# Nanobody design against the Pol polyprotein of transposon TNT 1-94

The target is the retrovirus-related Pol polyprotein from transposon TNT 1-94 of Mesangiospermae, possibly a single domain of it: MTTKFEIQKFDRTNSFTLWQVKMRAVLTQQGLQKALLGKEKMPDSLTAEQKEEIDDKALTAIQLCLSDEVLREVLDEKTAAGLWLKLESLYMTKSLTNKLYLKQGLFILRMAEGTSM

The starting binder is a nanobody, numbered sequentially along its chain like the target: DVQLVESGGGLVQAGGSLRVSCAASGRLSWKYTMGWFRQAPGKEREFVAAILWFLDYTYYADSVKGRFTISRDSAKNTVYLQMNSLKPEDTAVYYCAASPEILYDGSPDEDLYDYWGQGTQVTVSS

Structure prediction before any mutation:
């Protein structure tokens, strides 16, 4: 007996965060979730051709779950990881506290780069 | 080439249920879109439902939403159409169709399907 997923397309009127959770569940059920980390993070036991197919399937699945309006904003992304990060960049809501931590983390990273030069 | 063979058609009373099947011969790559169309006597063939082979992502004509369910079984290389709450208006020859491409919003366009079965008759008596 197969369980059927129904996922509402992300169209900017629904929660990106909840959509993202459901989209990750769909990808995980299909064994595609590692594409979100990039092909370079997939197991070395996979051939390059297998990694490309996993990426293609994940990219296609994500695109199918976007409204036409959202898809047009990200249509030039060519990998699942790139598309996933672009959607986060465009639609993930960030709190003031999260923004402060991100700035602090970036400042620490730039200090480390300067000292290792 | 893909060959499609429908089965499971028959006579059923209004309000009843029937499942038709479409067995594919040959290899279906992950990009295939599988569809069901139907044609009543004297009418043009119309879209019923479609499903992507690699993902349980489905499309339905408005006239059948909530009553019909398309599904697939990759192990048996088969697509099903479960038809519930049947009406006399559902009487038609039901055709299975396949496209080697992901059709997205083009799934209702019969011209995008390359392979067709010979059809199975479904008759709903009142």

None of these nanobodies was made or assayed, so every structure and binding effect described here is a computed prediction.

1. The first candidate, Trp30→Tyr/Leu55→Met, was predicted to destabilize the complex severely relative to the starting design, which remained the template (the best design so far). In the template, the binder's Trp30, in CDR1, lay against Glu53, Asp56, Lys57 and Thr60 on a target helix, while its Leu55, in CDR2, touched the target's Gln30 and Ala61. The candidate had no reliable pose. A smaller ring may have covered the helix less well, but either swap could have been responsible.

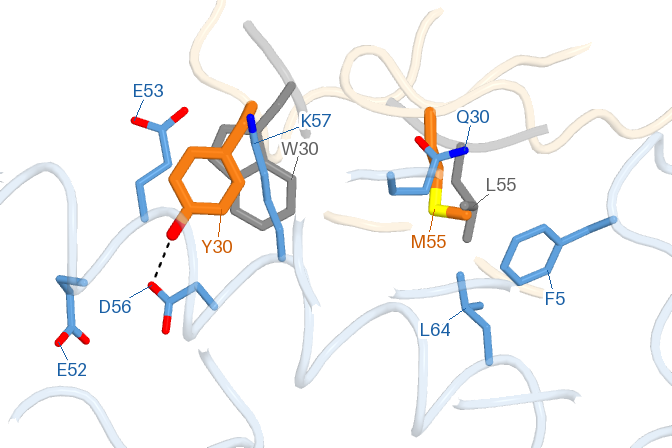
Trp30→Tyr/Leu55→Met near the target's Gln30, Glu53, Asp56 and Lys57, with old side chains in gray, new ones in orange and target residues in blue. The close-ups each come from a single predicted structure, whose polar contacts are dashed; the description keeps to bonds found in a majority of the models.

2. Tyr57→Ser/Ile102→Val was predicted to destabilize the complex greatly. The binder's Tyr57, in CDR2, had rested on the target's Leu64 and hydrogen-bonded to its backbone, and Ile102, in CDR3, had contacted the target's Thr60. No convincing pose emerged for the candidate. Serine removes a whole ring whereas valine trims only one carbon, which made position 57 the likelier cause.

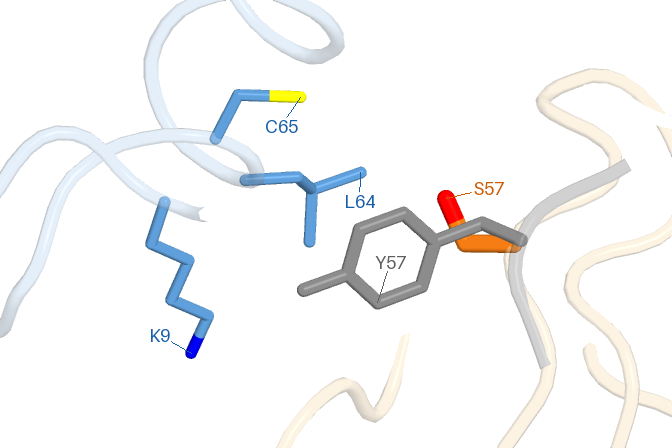
Tyr57→Ser, laid onto the template's pose, with the target's Lys9, Leu64 and Cys65.

3. On its own, Tyr57→His was predicted to destabilize the complex. Histidine only grazed the target's Leu64, losing both the tyrosine's packing and its backbone hydrogen bond. Because this swap came alone, the loss could be assigned to position 57. An aromatic ring was evidently not enough, and the site seemed to prefer one larger and less polar than imidazole.

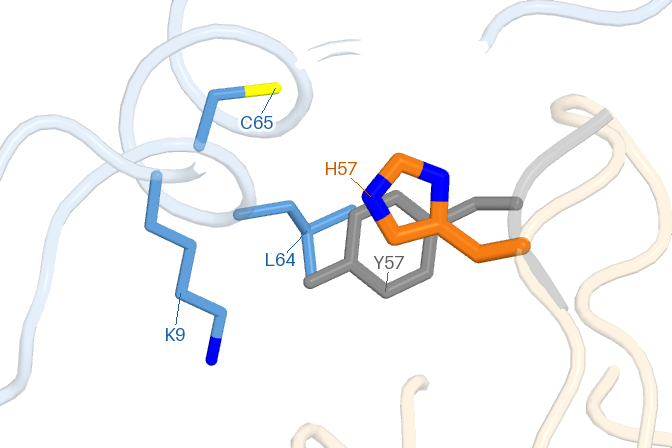
Tyr57→His beside the target's Lys9, Leu64 and Cys65.

4. With Leu52→Ile/Thr58→Pro, both in CDR2, the prediction was again a destabilized complex. Isoleucine kept the leucine's contact with the target's Leu64, while proline gave up the threonine's faint touch on the target's Lys4. The binder's unchanged Tyr57 also stopped packing against Leu64. Proline restricts the backbone and may have displaced its neighbor, although the isoleucine could have contributed.

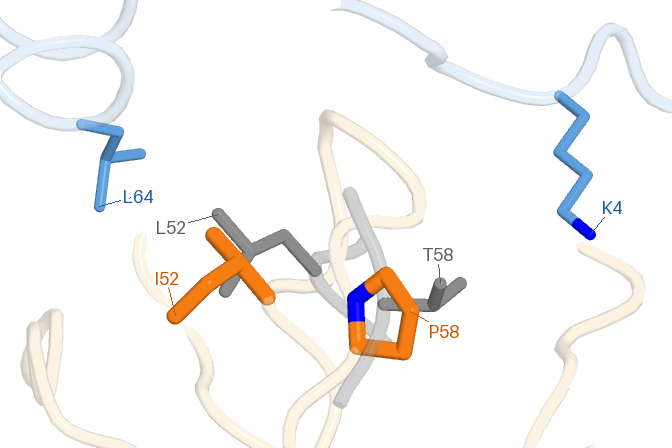
Leu52→Ile/Thr58→Pro with the target's Lys4 and Leu64.

5. Asp105→Glu, in CDR3, left the predicted stability essentially unchanged, and the template was retained. The binder's aspartate had sat close to the target's Asp68, negative charge beside negative charge, and glutamate did the same. Lengthening the side chain by one carbon apparently neither relieved nor aggravated that pairing.

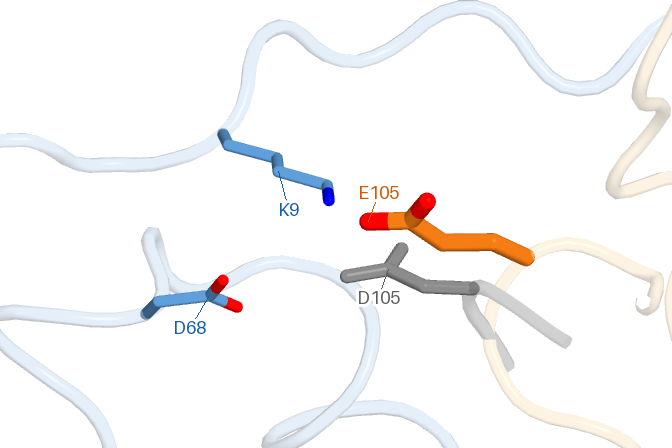
Asp105→Glu near the target's Lys9 and Asp68.

6. The candidate Phe54→Leu/Tyr59→His was predicted to destabilize the complex. The binder's Phe54, in CDR2, had lain on the target's Lys57 and Thr60. Leucine instead touched Thr60 and Ala61 and made a backbone hydrogen bond to the target's Gln30, while histidine lost Tyr59's marginal contact with Leu64. Elsewhere, the binder's Leu55 came away from Gln30 and its Ile102 from Thr60. The new hydrogen bond seemingly did not repay the lost packing.

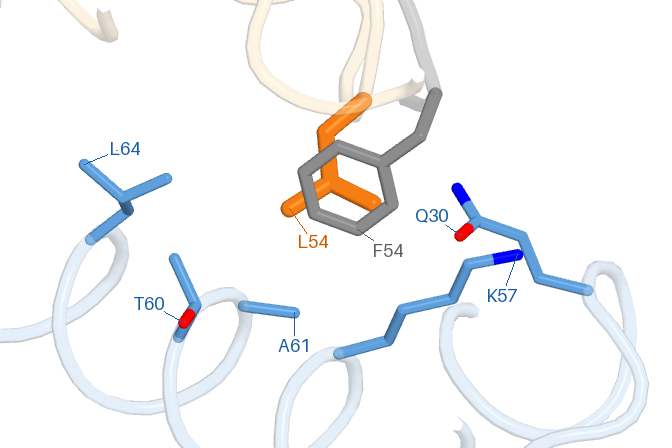
Phe54→Leu among the target's Gln30, Lys57, Thr60, Ala61 and Leu64.

7. For Trp30→Asp/Leu55→Phe, the complex was predicted to be strongly destabilized, and no dependable pose was found. Aspartate removed the binder's broad indole ring and would have put a negative charge near the target's Glu53 and Asp56. Phenylalanine may also have crowded the space that Leu55 had occupied by the target's Gln30 and Ala61. The two effects could not be separated.

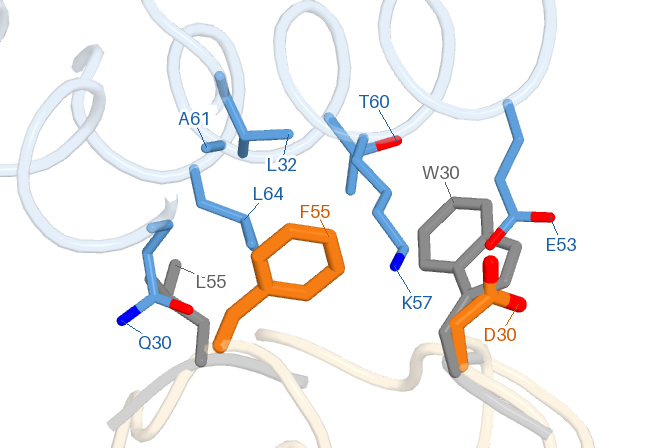
Trp30→Asp/Leu55→Phe, laid onto the template's pose, with the target's Gln30, Glu53, Lys57, Thr60 and Ala61.

8. Phe54→Tyr made no appreciable difference to the predicted stability and was not adopted. Tyrosine stayed against the target's Lys57 and added a hydrogen bond to its backbone, but neither it nor the binder's Trp30 now packed on the target's Thr60. The polar gain and the packing losses may have roughly cancelled.

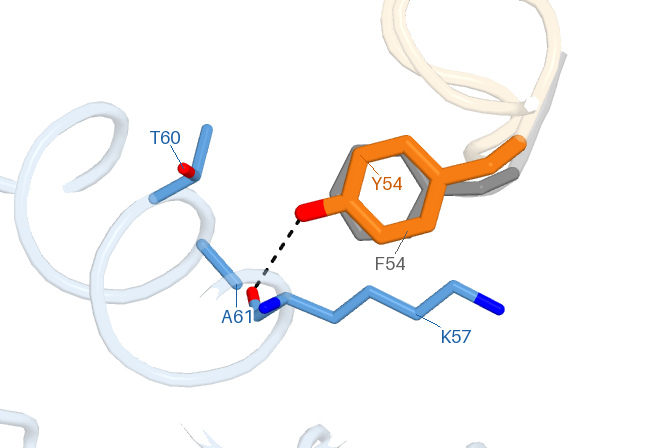
Phe54→Tyr beside the target's Lys57, Thr60 and Ala61.

9. Leu52→Met/Thr58→Leu was predicted to destabilize the complex. In the template, the binder's Leu52 had contacted the target's Leu64, and Thr58 had just brushed the target's Lys4. The candidate's pose was too uncertain for its contacts to explain the result. This second unfavorable pairing of positions 52 and 58 still did not show which was the sensitive one.

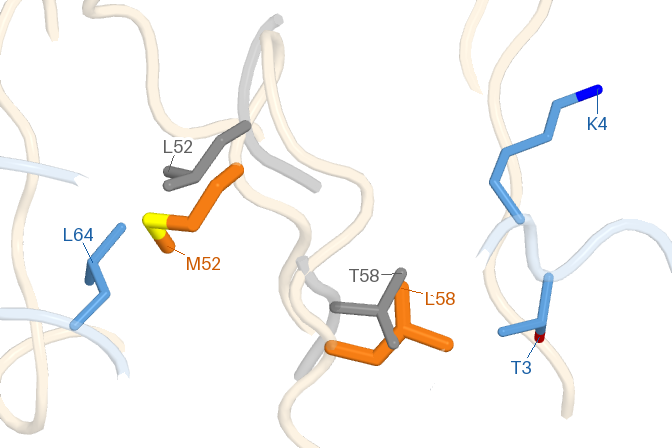
Leu52→Met/Thr58→Leu with the target's Thr3, Lys4 and Leu64.

10. Tyr104→Arg, in CDR3, was predicted to stabilize the complex, and this candidate became the template. Tyrosine had simply packed against the target's Leu64. Arginine kept that contact, reached the target's Leu71, hydrogen-bonded to the backbone of Gln63 and Leu66, and formed a salt bridge with Asp68. Its long aliphatic stem can cover nonpolar surface while its charged tip donates hydrogen bonds, which suits backbone carbonyls at a helix end with an acid nearby. These gains evidently outweighed its closeness to the target's positive Lys9.

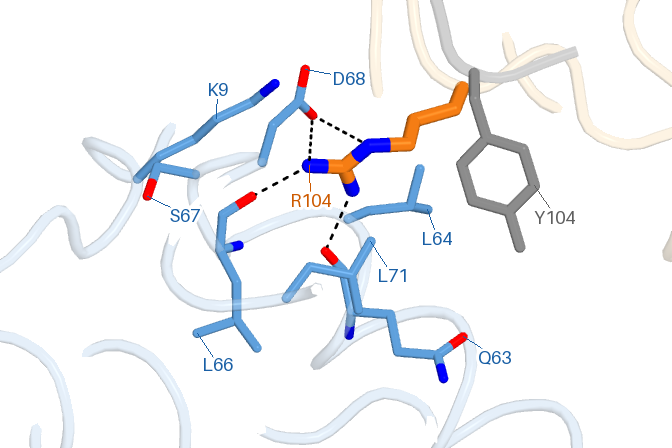
Tyr104→Arg among the target's Lys9, Gln63, Leu64, Leu66, Asp68 and Leu71.

11. Glu101→Lys, also in CDR3, was predicted to be about neutral for the complex and was not carried forward. Neither side chain made a lasting contact with the target. Even a full charge reversal mattered little here, presumably because this binder position had no partner within reach.

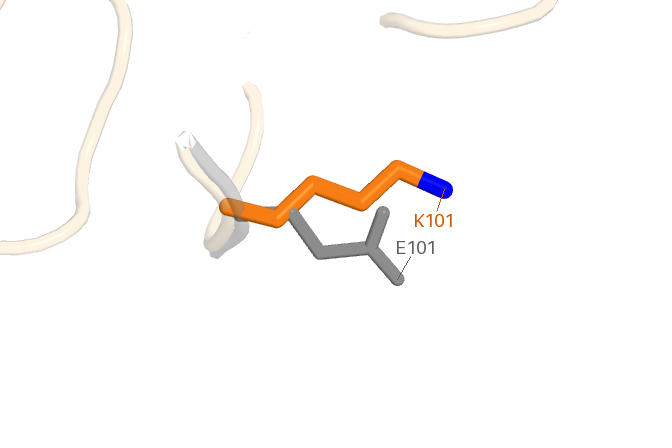
Glu101→Lys, with no target residue close enough to be drawn.

12. The pair Tyr57→Phe/Ile102→Val was predicted to stabilize the complex, and both swaps joined Arg104 in the template. The binder's Tyr57 had been touching the target's Phe5 and Leu64, with a hydrogen bond to the Leu64 backbone. Phenylalanine gave up that bond and the Phe5 contact but packed on Leu64 and Cys65. Valine preserved the isoleucine's contacts with the target's Thr60 and Leu64. Neither swap could be credited alone, but together with the serine and histidine results, this suggested that a large hydrophobic ring mattered more at position 57 than a hydroxyl.

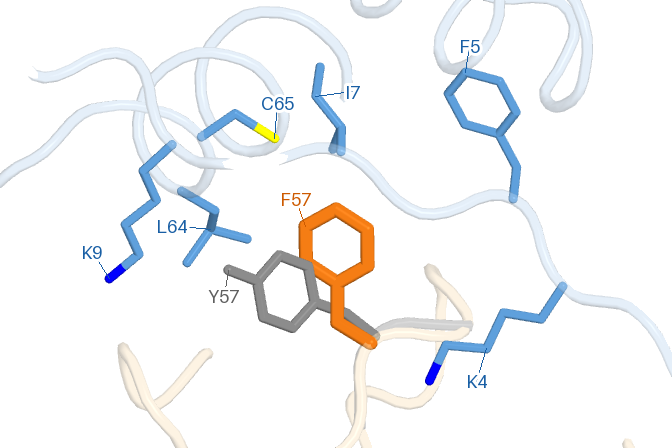
Tyr57→Phe near the target's Phe5, Ile7, Leu64 and Cys65.

13. Trp30→Gln/Thr58→Phe was predicted to destabilize the complex severely. The binder's new glutamine touched and hydrogen-bonded to the target's Glu53, but lost the tryptophan's hold on Asp56, Lys57 and Thr60. At position 58, a hydrogen bond to the target's Lys4 gave way to one between the backbones of Phe58 and the target's Thr2. The pose shifted: the binder's Asp56 gained a backbone hydrogen bond to the target's Gln30, Phe57 reached the target's Ala61, and Leu55 left Gln30. Scattered new contacts appeared to be a poor substitute for the indole's broad coverage.

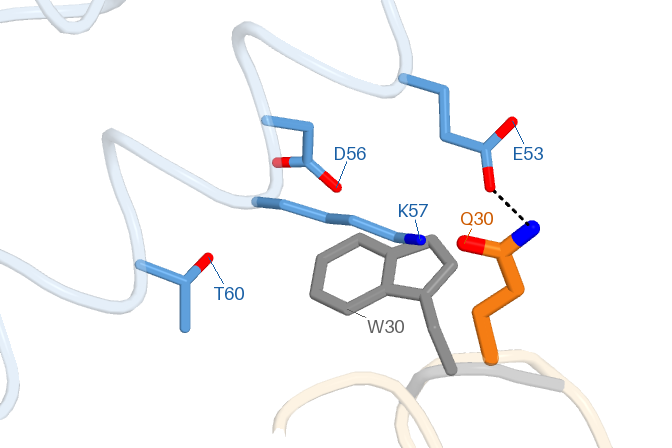
Trp30→Gln beside the target's Glu53, Asp56, Lys57 and Thr60.

14. With Trp30→His/Val102→Gln, the complex was predicted to be greatly destabilized, and the candidate settled into no credible pose. Histidine offered a much smaller ring to the target helix between Glu53 and Thr60. Glutamine put a polar amide where the binder's valine had met the target's Thr60 and Leu64. Either change could plausibly have weakened the packing along this helix.

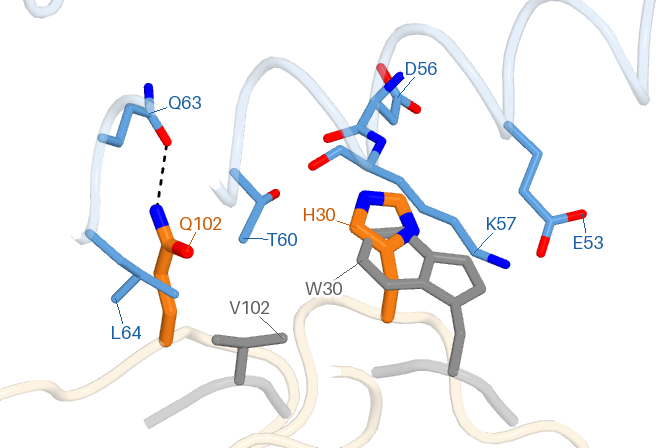
Trp30→His/Val102→Gln with the target's Glu53, Asp56, Lys57, Thr60 and Leu64.

15. Phe54→Leu/Asp56→Ile was predicted to destabilize the complex. Leucine kept the phenylalanine's contacts with the target's Lys57 and Thr60 and added Ala61, while isoleucine, like the binder's aspartate before it, scarcely reached the target's Lys4. The contacts therefore did not explain the loss. Both candidates with Leu54 had fared poorly whereas Tyr54 was tolerated, hinting that a flat ring fitted better, although leucine never came alone.

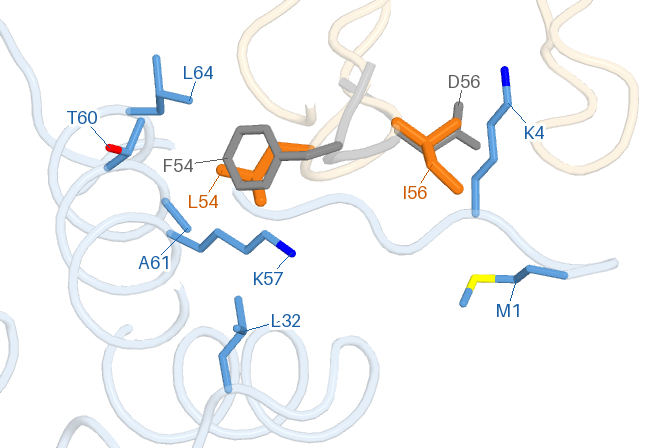
Phe54→Leu/Asp56→Ile near the target's Lys4, Lys57, Thr60, Ala61 and Leu64.

16. Leu52→His/Leu55→Ile was predicted to stabilize the complex, and the template took on both CDR2 swaps. By this stage the binder's Leu52 made only glancing contact with the target's Leu64, whereas histidine packed against it. Isoleucine stayed on the target's Gln30 but no longer touched Ala61. The histidine ring may have filled the space beside Leu64 better, though the gain could be assigned only to the pair.

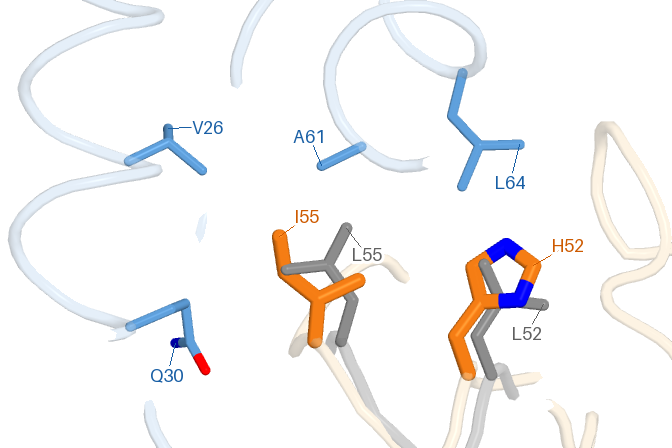
Leu52→His/Leu55→Ile with the target's Val26, Gln30, Ala61 and Leu64.

17. The candidate Val102→Ser/Asp105→Trp was predicted to destabilize the complex sharply and yielded no trustworthy pose. In the template, the binder's Val102 lay against the target's Thr60 and Leu64, and Asp105 by now formed a salt bridge with the target's Lys9. Serine offered less nonpolar surface, and tryptophan replaced the charge with a bulky ring. Either loss, or both, may have undermined CDR3's grip.

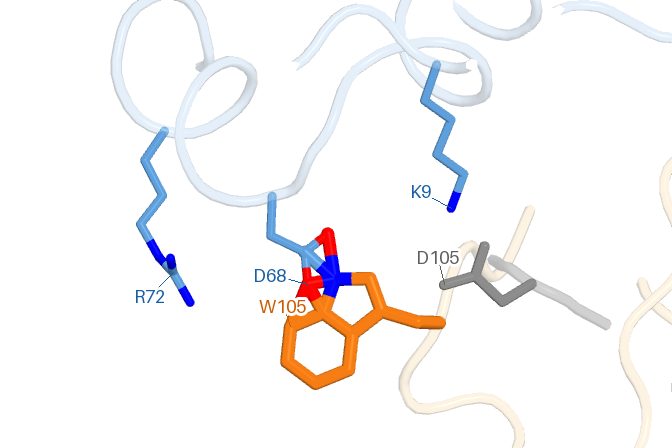
Asp105→Trp near the target's Lys9, Asp68 and Arg72.

The best design overall was candidate 16, carrying Leu52→His/Leu55→Ile/Tyr57→Phe/Ile102→Val/Tyr104→Arg. Its interface was modelled with confidence, and it was predicted to stabilize the complex greatly relative to the start.

Its sequence was: DVQLVESGGGLVQAGGSLRVSCAASGRLSWKYTMGWFRQAPGKEREFVAAIHWFIDFTYYADSVKGRFTISRDSAKNTVYLQMNSLKPEDTAVYYCAASPEVLRDGSPDEDLYDYWGQGTQVTVSS

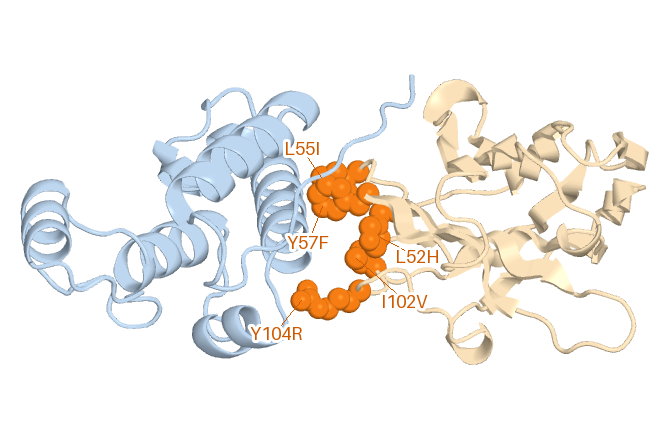
The whole final complex, with the target in pale blue, the binder in pale orange and the side chains that differ from the start as orange spheres.

For this target, the predictions favored nonpolar coverage of the helix running from Glu53 to Cys65, especially around Leu64, which the binder's His52, Phe54, Phe57, Val102 and Arg104 all touched in the final model. Binder position 30 did best with tryptophan, spread across the target's Glu53, Asp56, Lys57 and Thr60. Position 54 suited phenylalanine or tyrosine. Position 57 suited a large hydrophobic ring, with phenylalanine finally reaching the target's Ile7, Val26, Leu64 and Cys65. Compact branched side chains served at positions 55 and 102, and histidine served at 52, although these were adopted only in paired swaps.

At the end of that helix, the predictions favored complementary charges. Arginine at binder position 104, the only stabilizing swap seen in isolation, paired with the target's Asp68 and the backbone of Gln63 and Leu66. The acid at binder position 105 paired with the target's Lys9.

The predictions argued against smaller or more polar residues at binder positions 30, 57 and 102, apart from the modest step to valine at 102. They also discouraged leucine at 54, replacing Thr58, and trading the acid at 105 for a bulky ring, though most of these warnings came from paired swaps. An extra hydrogen bond was not predicted to help when it came at the expense of packing.